# Design review: a nanobody against a copper-binding protein from Burkholderiales

Target, the copper-binding protein: MFSFFIRGLAIALLTLSTAFAQTTPIKPAASAASAPTAIEWVNGEITKLDAPRSRITLKHERIASIKMDAMTMPFKVKDKALLDGRKVGEKVQFVVRMDGGDLFITQLRSMP

Starting nanobody, the first baseline, numbered (like the target) sequentially along the chain: EVQLVESGGGLVQAGGSLRLSCVASGIDVGRSLMAWYRQPPGNERDWVATILNGLIVYADSVKGRFTVSRDNAKNTLYLQMNSLEPEDTATYYCWDYFNDIWGQGTLVTVSS

Structure prediction before any mutation:
Amino acid sequence: MFSFFIRGLAIALLTLSTAFAQTTPIKPAASAASAPTAIEWVNGEITKLDAPRSRITLKHERIASIKMDAMTMPFKVKDKALLDGRKVGEKVQFVVRMDGGDLFITQLRSMP
Amino acid sequence: EVQLVESGGGLVQAGGSLRLSCVASGIDVGRSLMAWYRQPPGNERDWVATILNGLIVYADSVKGRFTVSRDNAKNTLYLQMNSLEPEDTATYYCWDYFNDIWGQGTLVTVSS
Repeated sequence: MFSFFIRGLAIALLTLSTAFAQTTPIKPAASAASAPTAIEWVNGEITKLDAPRSRITLKHERIASIKMDAMTMPFKVKDKALLDGRKVGEKVQFVVRMDGGDLFITQLRSMP
Repeated sequence: EVQLVESGGGLVQAGGSLRLSCVASGIDVGRSLMAWYRQPPGNERDWVATILNGLIVYADSVKGRFTVSRDNAKNTLYLQMNSLEPEDTATYYCWDYFNDIWGQGTLVTVSS
């Protein structure tokens, strides 16, 4: 009994360093997909508003965090309230996030 | 009018491969943000992969096994699926972000 456990422990130690499941903390990678510490504000100009579909079309500068070149394209907006009071031609700054392969604007503000 | 038509689904044994096609009309596949999604039986649609301007991003569950490519002359998006597992059983859809248009889907069944 004891000797089996000791032999199993040695083997488990090897598999633990390659696989693991356990007790040492290391959930260092515990959901290590922590959000980045820096927020990327992107400059853009509103070219179209489609509030009923929760979409806004922006002529935007490069978005480095997702390697997207400057272009004009529609974006989904996570919260429709972000579109309140917005106007075509308005210069804005925005934050986009990829979620499940989709793109959403999560923050939107007037350019200073 | 934008249309997307998927094909290439079928029954395949675990460990096998399939290539799916998505033929587009009314958009230019080479300049669109497009994605593959899948809907397993009885579940919600799950994101598989996205392509825009040569940037390709994969869901973790398929990374290393699936490859997205396109043929601009045929206006077609491809999904090469290798090392298929029963968990890959689903209806596969292509999707155009700009117009929010889905294809009809093509069924992939992976038997164990």

The complexes and the binding outcomes below are all computed, judged from modelled structures and how favorable their interfaces look, and nothing here has been measured.

## 1. N53R/D100E

This variant changes N53 in CDR2 to arginine and D100 in CDR3 to glutamate. Predicted binding is weaker than the baseline's, so neither mutation is kept. N53 has no steady partner on the target, while D100 lightly touches the target's R53 and R55. With both mutations in place, the model no longer settles on a reliable placement. Glutamate keeps the negative charge but is longer, which may upset a close fit; the pair does not show which mutation matters.

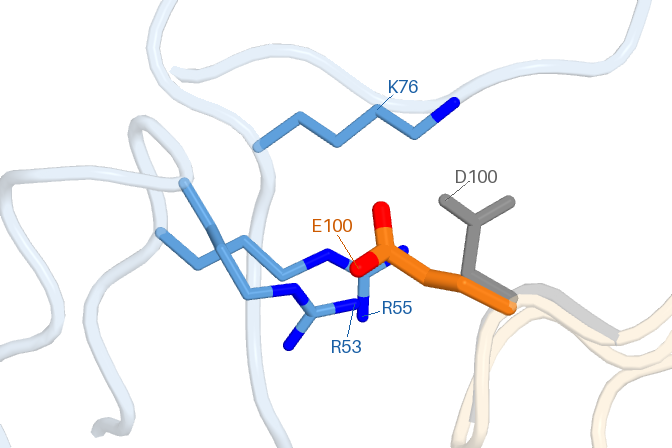
D100E beside the target's R53, R55 and K76, with the old side chain in gray, the new one in orange and the target in blue, the variant being laid onto the earlier pose. In every panel, a dashed line is a polar contact in that particular model; a bond that most other predictions lack is treated as absent in the text.

## 2. Y97W

Y97, in CDR3, becomes tryptophan. The mutation is predicted to diminish binding, and the baseline stands. Y97 is a busy residue: its side chain hydrogen-bonds to the backbone of the target's K76 and L103 and rests against M73, F75, K76, D102 and L103, while its own backbone bonds to R55. None of this can be counted on in the variant, whose pose is uncertain. Tryptophan is aromatic but bulkier and has no hydroxyl, a likely reason for the loss.

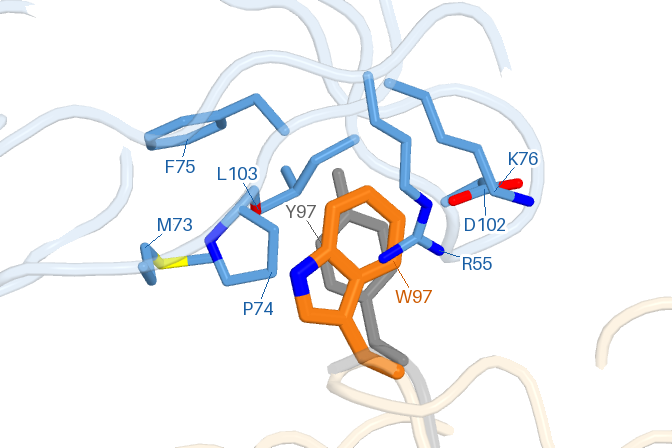
Y97W, laid onto the earlier pose, with the target's R55, M73, P74, F75, K76, D102 and L103.

## 3. D28T/Y97Q

Here D28 in CDR1 becomes threonine and Y97 becomes glutamine. Together they are predicted to destabilize the complex, and the baseline is unchanged. D28 has no steady contact to lose, whereas Y97 has the full set described above. The variant's modelled pose is not dependable. Glutamine is polar but has no aromatic ring to cover M73, F75 and L103, which may explain the result, though D28T is not tested separately.

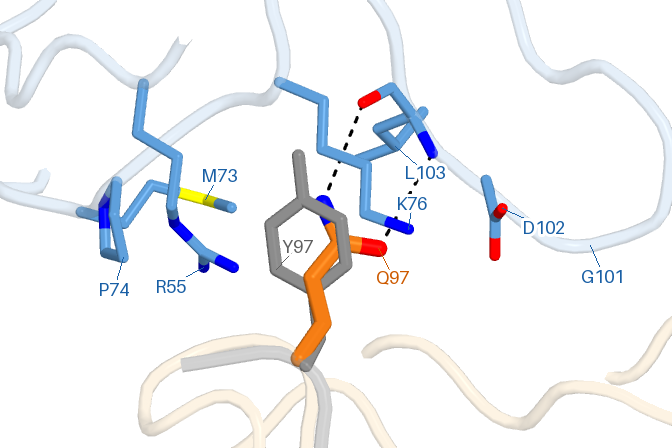
Y97Q with the target's R55, M73, P74, K76, G101, D102 and L103.

## 4. Y97L

This variant replaces Y97 with leucine alone. Predicted binding is much weaker, and the mutation is dropped. Leucine is greasy enough for M73, F75 and L103, yet the model finds no trustworthy position for it. It cannot form the side-chain hydrogen bonds that tyrosine makes to the backbone of K76 and L103, so oiliness alone is probably not enough here.

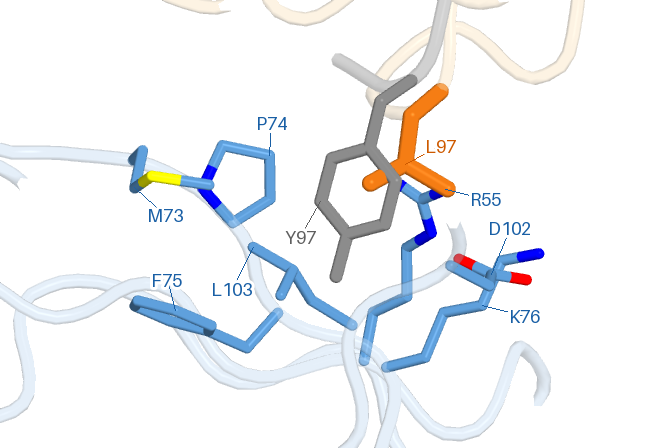
Y97L, laid onto the earlier pose, with the target's R55, M73, P74, F75, K76, D102 and L103.

## 5. Y97V/D100E

Y97 becomes valine and D100 becomes glutamate, both in CDR3. The complex is predicted to be less stable than the baseline, which stays in place. Valine is smaller than tyrosine and has neither ring nor hydroxyl, so it plausibly gives up both the packing and the side-chain hydrogen bonds. D100 starts with only light contact to the target's R53 and R55. The variant's pose is unreliable, and the two contributions cannot be separated.

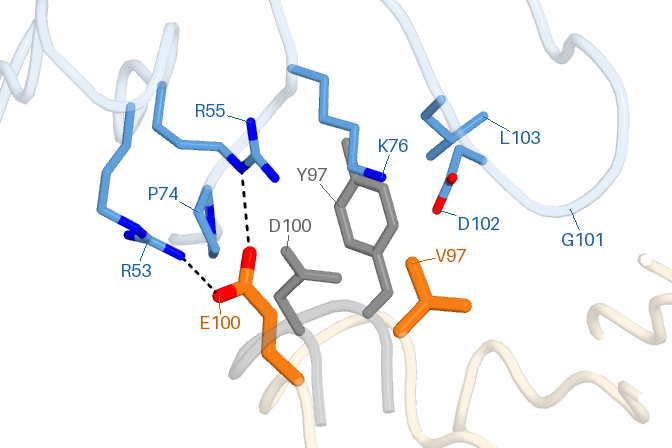
Y97V/D100E with the target's R53, R55, P74, K76, G101, D102 and L103.

## 6. Y97P

Proline now takes the place of Y97. This is predicted to diminish binding strongly, and the baseline does not move. The original tyrosine's contacts with K76, L103 and their neighbors are not replaced by any the model can place with confidence. Proline is compact and rigid, with no aromatic ring or hydroxyl, so it likely cannot do tyrosine's double job.

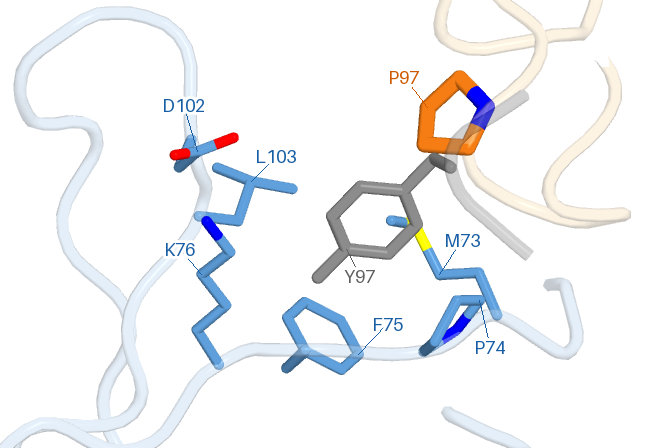
Y97P with the target's M73, P74, F75, K76, D102 and L103.

## 7. W95Y

At the start of CDR3, W95 becomes tyrosine. The mutation is predicted to boost binding, and W95Y joins the baseline. The tryptophan only grazes the target's K76 and D102; the tyrosine forms a hydrogen bond to K76. A smaller aromatic residue with a hydroxyl appears to suit this polar, charged spot better than a large, mostly nonpolar one.

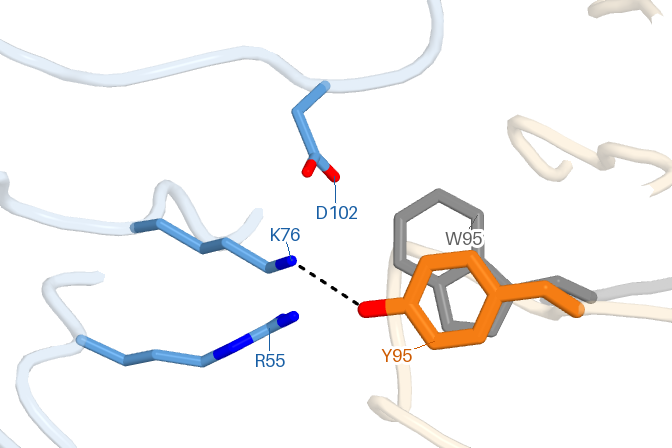
W95Y with the target's R55, K76 and D102.

## 8. F98Y/N99S

Two neighbors in CDR3 change: F98 to tyrosine and N99 to serine. Predicted binding is far weaker than that of the W95Y baseline, so both are rejected. F98 lies against the target's M71, M73 and P74, and its backbone hydrogen-bonds to R55; N99 has slight contact with the target's R53. The variant has no dependable pose. A hydroxyl added among nonpolar side chains may be unwelcome, but the shorter serine could also contribute.

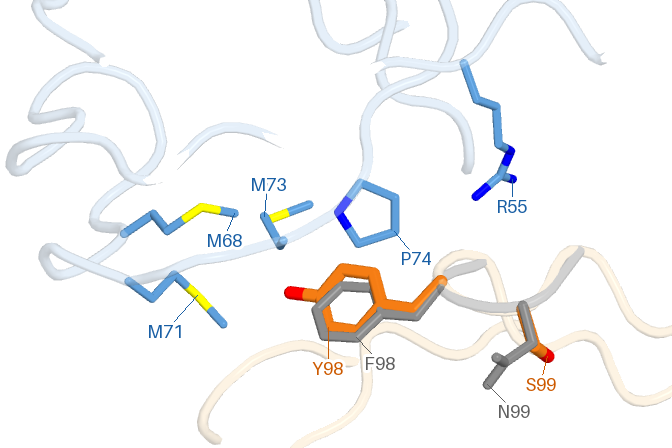
F98Y/N99S, laid onto the earlier pose, with the target's R55, M68, M71, M73 and P74.

## 9. G54D

In CDR2, G54 becomes aspartate. The complex is predicted to be more stable, and G54D is carried forward alongside W95Y. Yet position 54 has no steady contact with the target either before or after the mutation. The contacts therefore do not explain the gain.

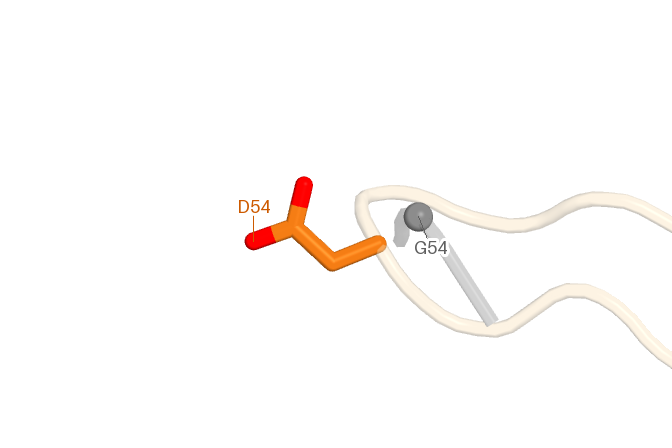
G54D in CDR2, where no target residue is close enough to be drawn.

## 10. N53R/I56L

Both mutations fall in CDR2: N53 to arginine and I56 to leucine. The pair is predicted to stabilize the complex, and both join the baseline. N53 has no steady partner, but the binder's new R53 lies against the target's M71. Position 56 makes no steady contact in either form, and the whole pose shifts. The long arginine side chain may help by reaching M71, but neither mutation is tested alone, so the credit stays shared.

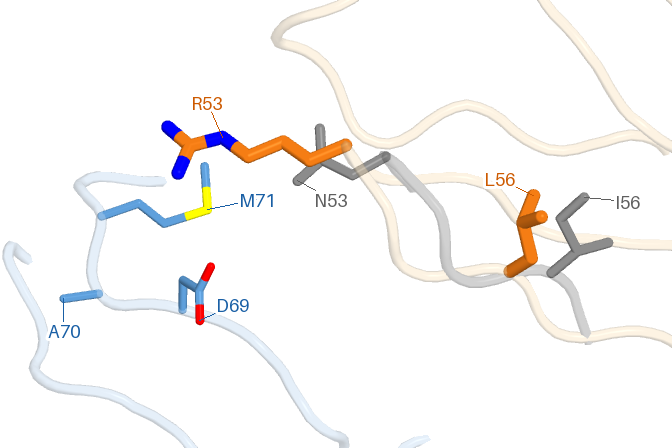
N53R/I56L with the target's D69, A70 and M71.

## 11. F98Q/D100E

F98 becomes glutamine and D100 becomes glutamate. Predicted binding is weaker, and the baseline holds, even though new contacts appear. Q98 still touches M71 and M73 and hydrogen-bonds to the backbone of T72, while E100 forms a salt bridge with the target's R55 and packs against P74. The pose shifts: the binder's R31 gains a salt bridge with D69, but Y97 loses its backbone bond to R55 and its packing on M73, and L52 leaves M71. The new polar contacts probably do not repay what is lost around the nonpolar patch.

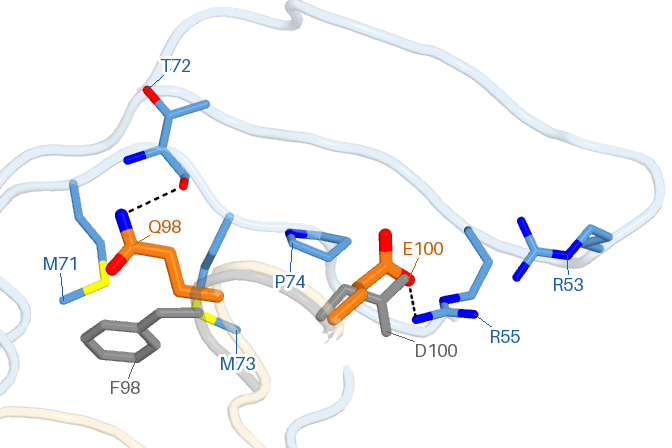
F98Q/D100E with the target's R53, R55, M71, T72, M73 and P74, the old binder being laid onto the new pose.

## 12. L33I

L33, in CDR1, becomes isoleucine. The mutation is predicted to diminish binding, so leucine stays. L33 lightly touches the target's M73, G101 and L103; I33 packs more firmly on M73 alone, and the pose shifts. The two side chains match in size and polarity, so the difference may lie in their shape, but the contacts do not settle it.

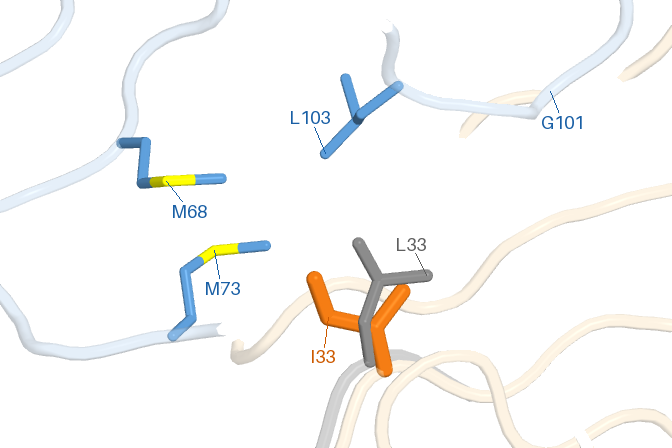
L33I with the target's M68, M73, G101 and L103.

## 13. D100E

This time D100E is made alone. It is predicted to destabilize the complex severely, and the baseline keeps its aspartate. D100 has light contact with the target's R53, R55 and K76, all positively charged, and the variant's pose cannot be trusted. Since the charge is unchanged, the extra length of glutamate is the likeliest problem.

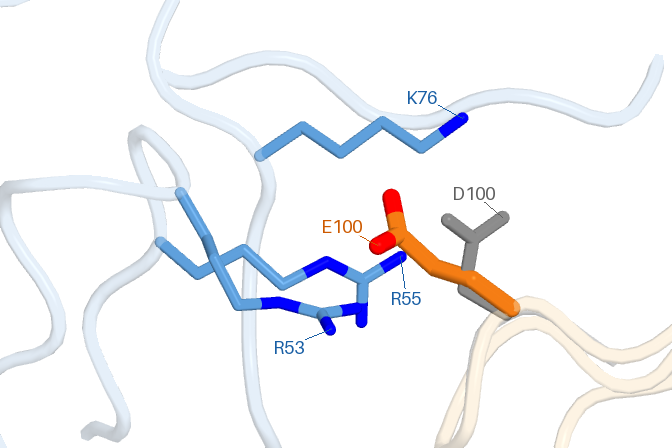
D100E, laid onto the earlier pose, with the target's R53, R55 and K76.

## 14. F98Q

F98Q is now made without a partner. Predicted binding is much weaker, and F98 remains. The phenylalanine's packing on M71, M73 and P74 gives way to a placement the model cannot pin down. A polar side chain probably suits this nonpolar patch poorly.

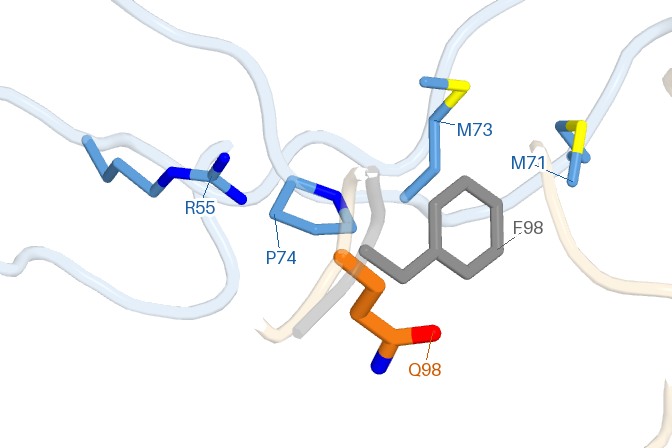
F98Q, laid onto the earlier pose, with the target's R55, M71, M73 and P74.

## 15. V29I

V29, in CDR1, becomes isoleucine. Predicted binding is essentially unchanged, and the mutation is not adopted. Neither side chain has a steady contact with the target, which fits the flat result, although the pose shifts somewhat.

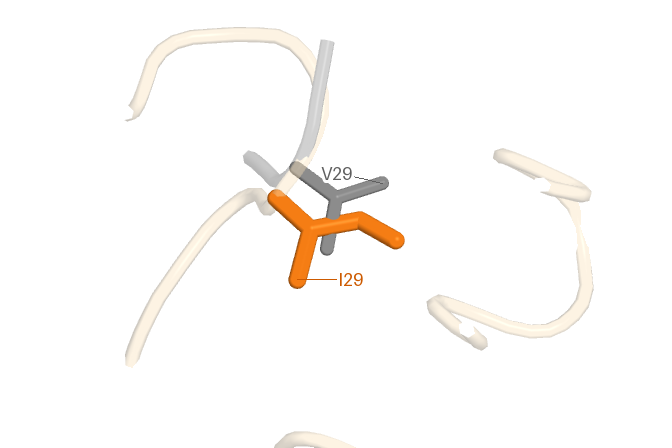
V29I in CDR1, where no target residue is close enough to be drawn.

## 16. L33I/D100E

The last variant joins L33I in CDR1 to D100E in CDR3. The pair is predicted to weaken binding greatly, and the baseline stands. The light contacts of L33 with M73, G101 and L103, and of D100 with R53, R55 and K76, are not replaced by any reliable pose. This agrees with the predicted loss from each mutation alone.

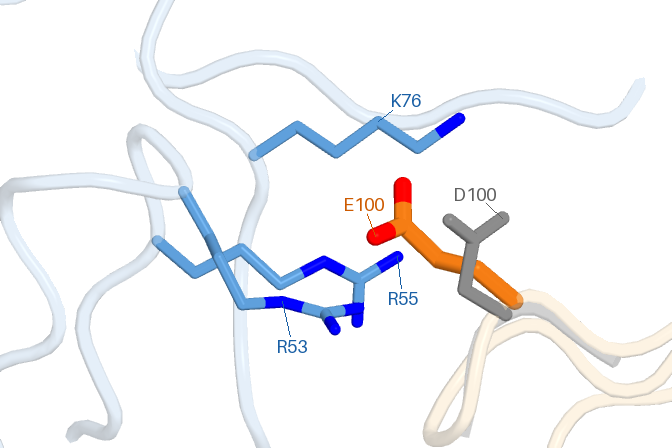
D100E from the L33I/D100E variant, laid onto the earlier pose, with the target's R53, R55 and K76.

## The final design

The best design carries W95Y, G54D, N53R and I56L, and its predicted binding is far stronger than the starting nanobody's. Confidence in its modelled interface is moderate.

Final nanobody: EVQLVESGGGLVQAGGSLRLSCVASGIDVGRSLMAWYRQPPGNERDWVATILRDLLVYADSVKGRFTVSRDNAKNTLYLQMNSLEPEDTATYYCYDYFNDIWGQGTLVTVSS

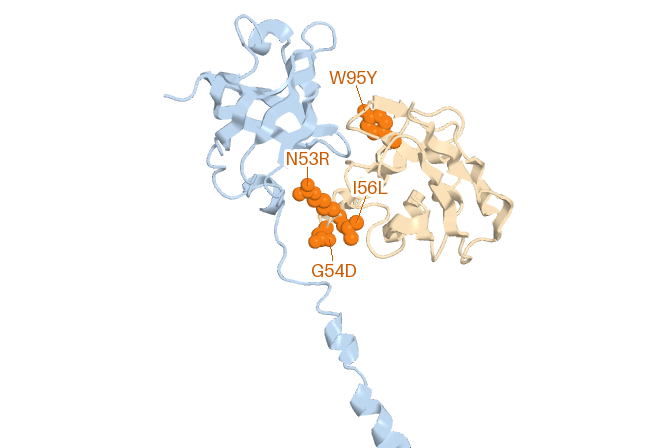
The whole final complex, with the target in pale blue, the binder in pale orange and the side chains that differ from the start as orange spheres.

## What this target wants from a binder

The predictions favor a CDR3 built around Y97 and F98. Position 97 needs both an aromatic ring and a hydroxyl, to cover M73, F75, K76 and L103 and to bond to the backbone of K76 and L103; tryptophan, glutamine, leucine, valine and proline all fall short, though glutamine and valine are tried only alongside other mutations. Position 98 needs a nonpolar aromatic for M71, M73 and P74. Glutamine fails there, and tyrosine looks doubtful, having been tried only with N99S.

Position 95 favors tyrosine, which bonds to K76. Position 100 favors aspartate: every variant with glutamate is predicted to bind less well, even the one with a salt bridge to R55. Leucine is the safer choice at 33.

In CDR2, aspartate at 54 helps for reasons the contacts do not show. Arginine at 53 can reach M71, but its benefit is seen only together with I56L. L52, on M68 and M71, and the framework residues Y37 and W47, on the G100 and G101 stretch, also support the modelled interface; they are untested, so changing them is a risk.

Above all, avoid trading the nonpolar and aromatic contacts of CDR3 for new polar ones.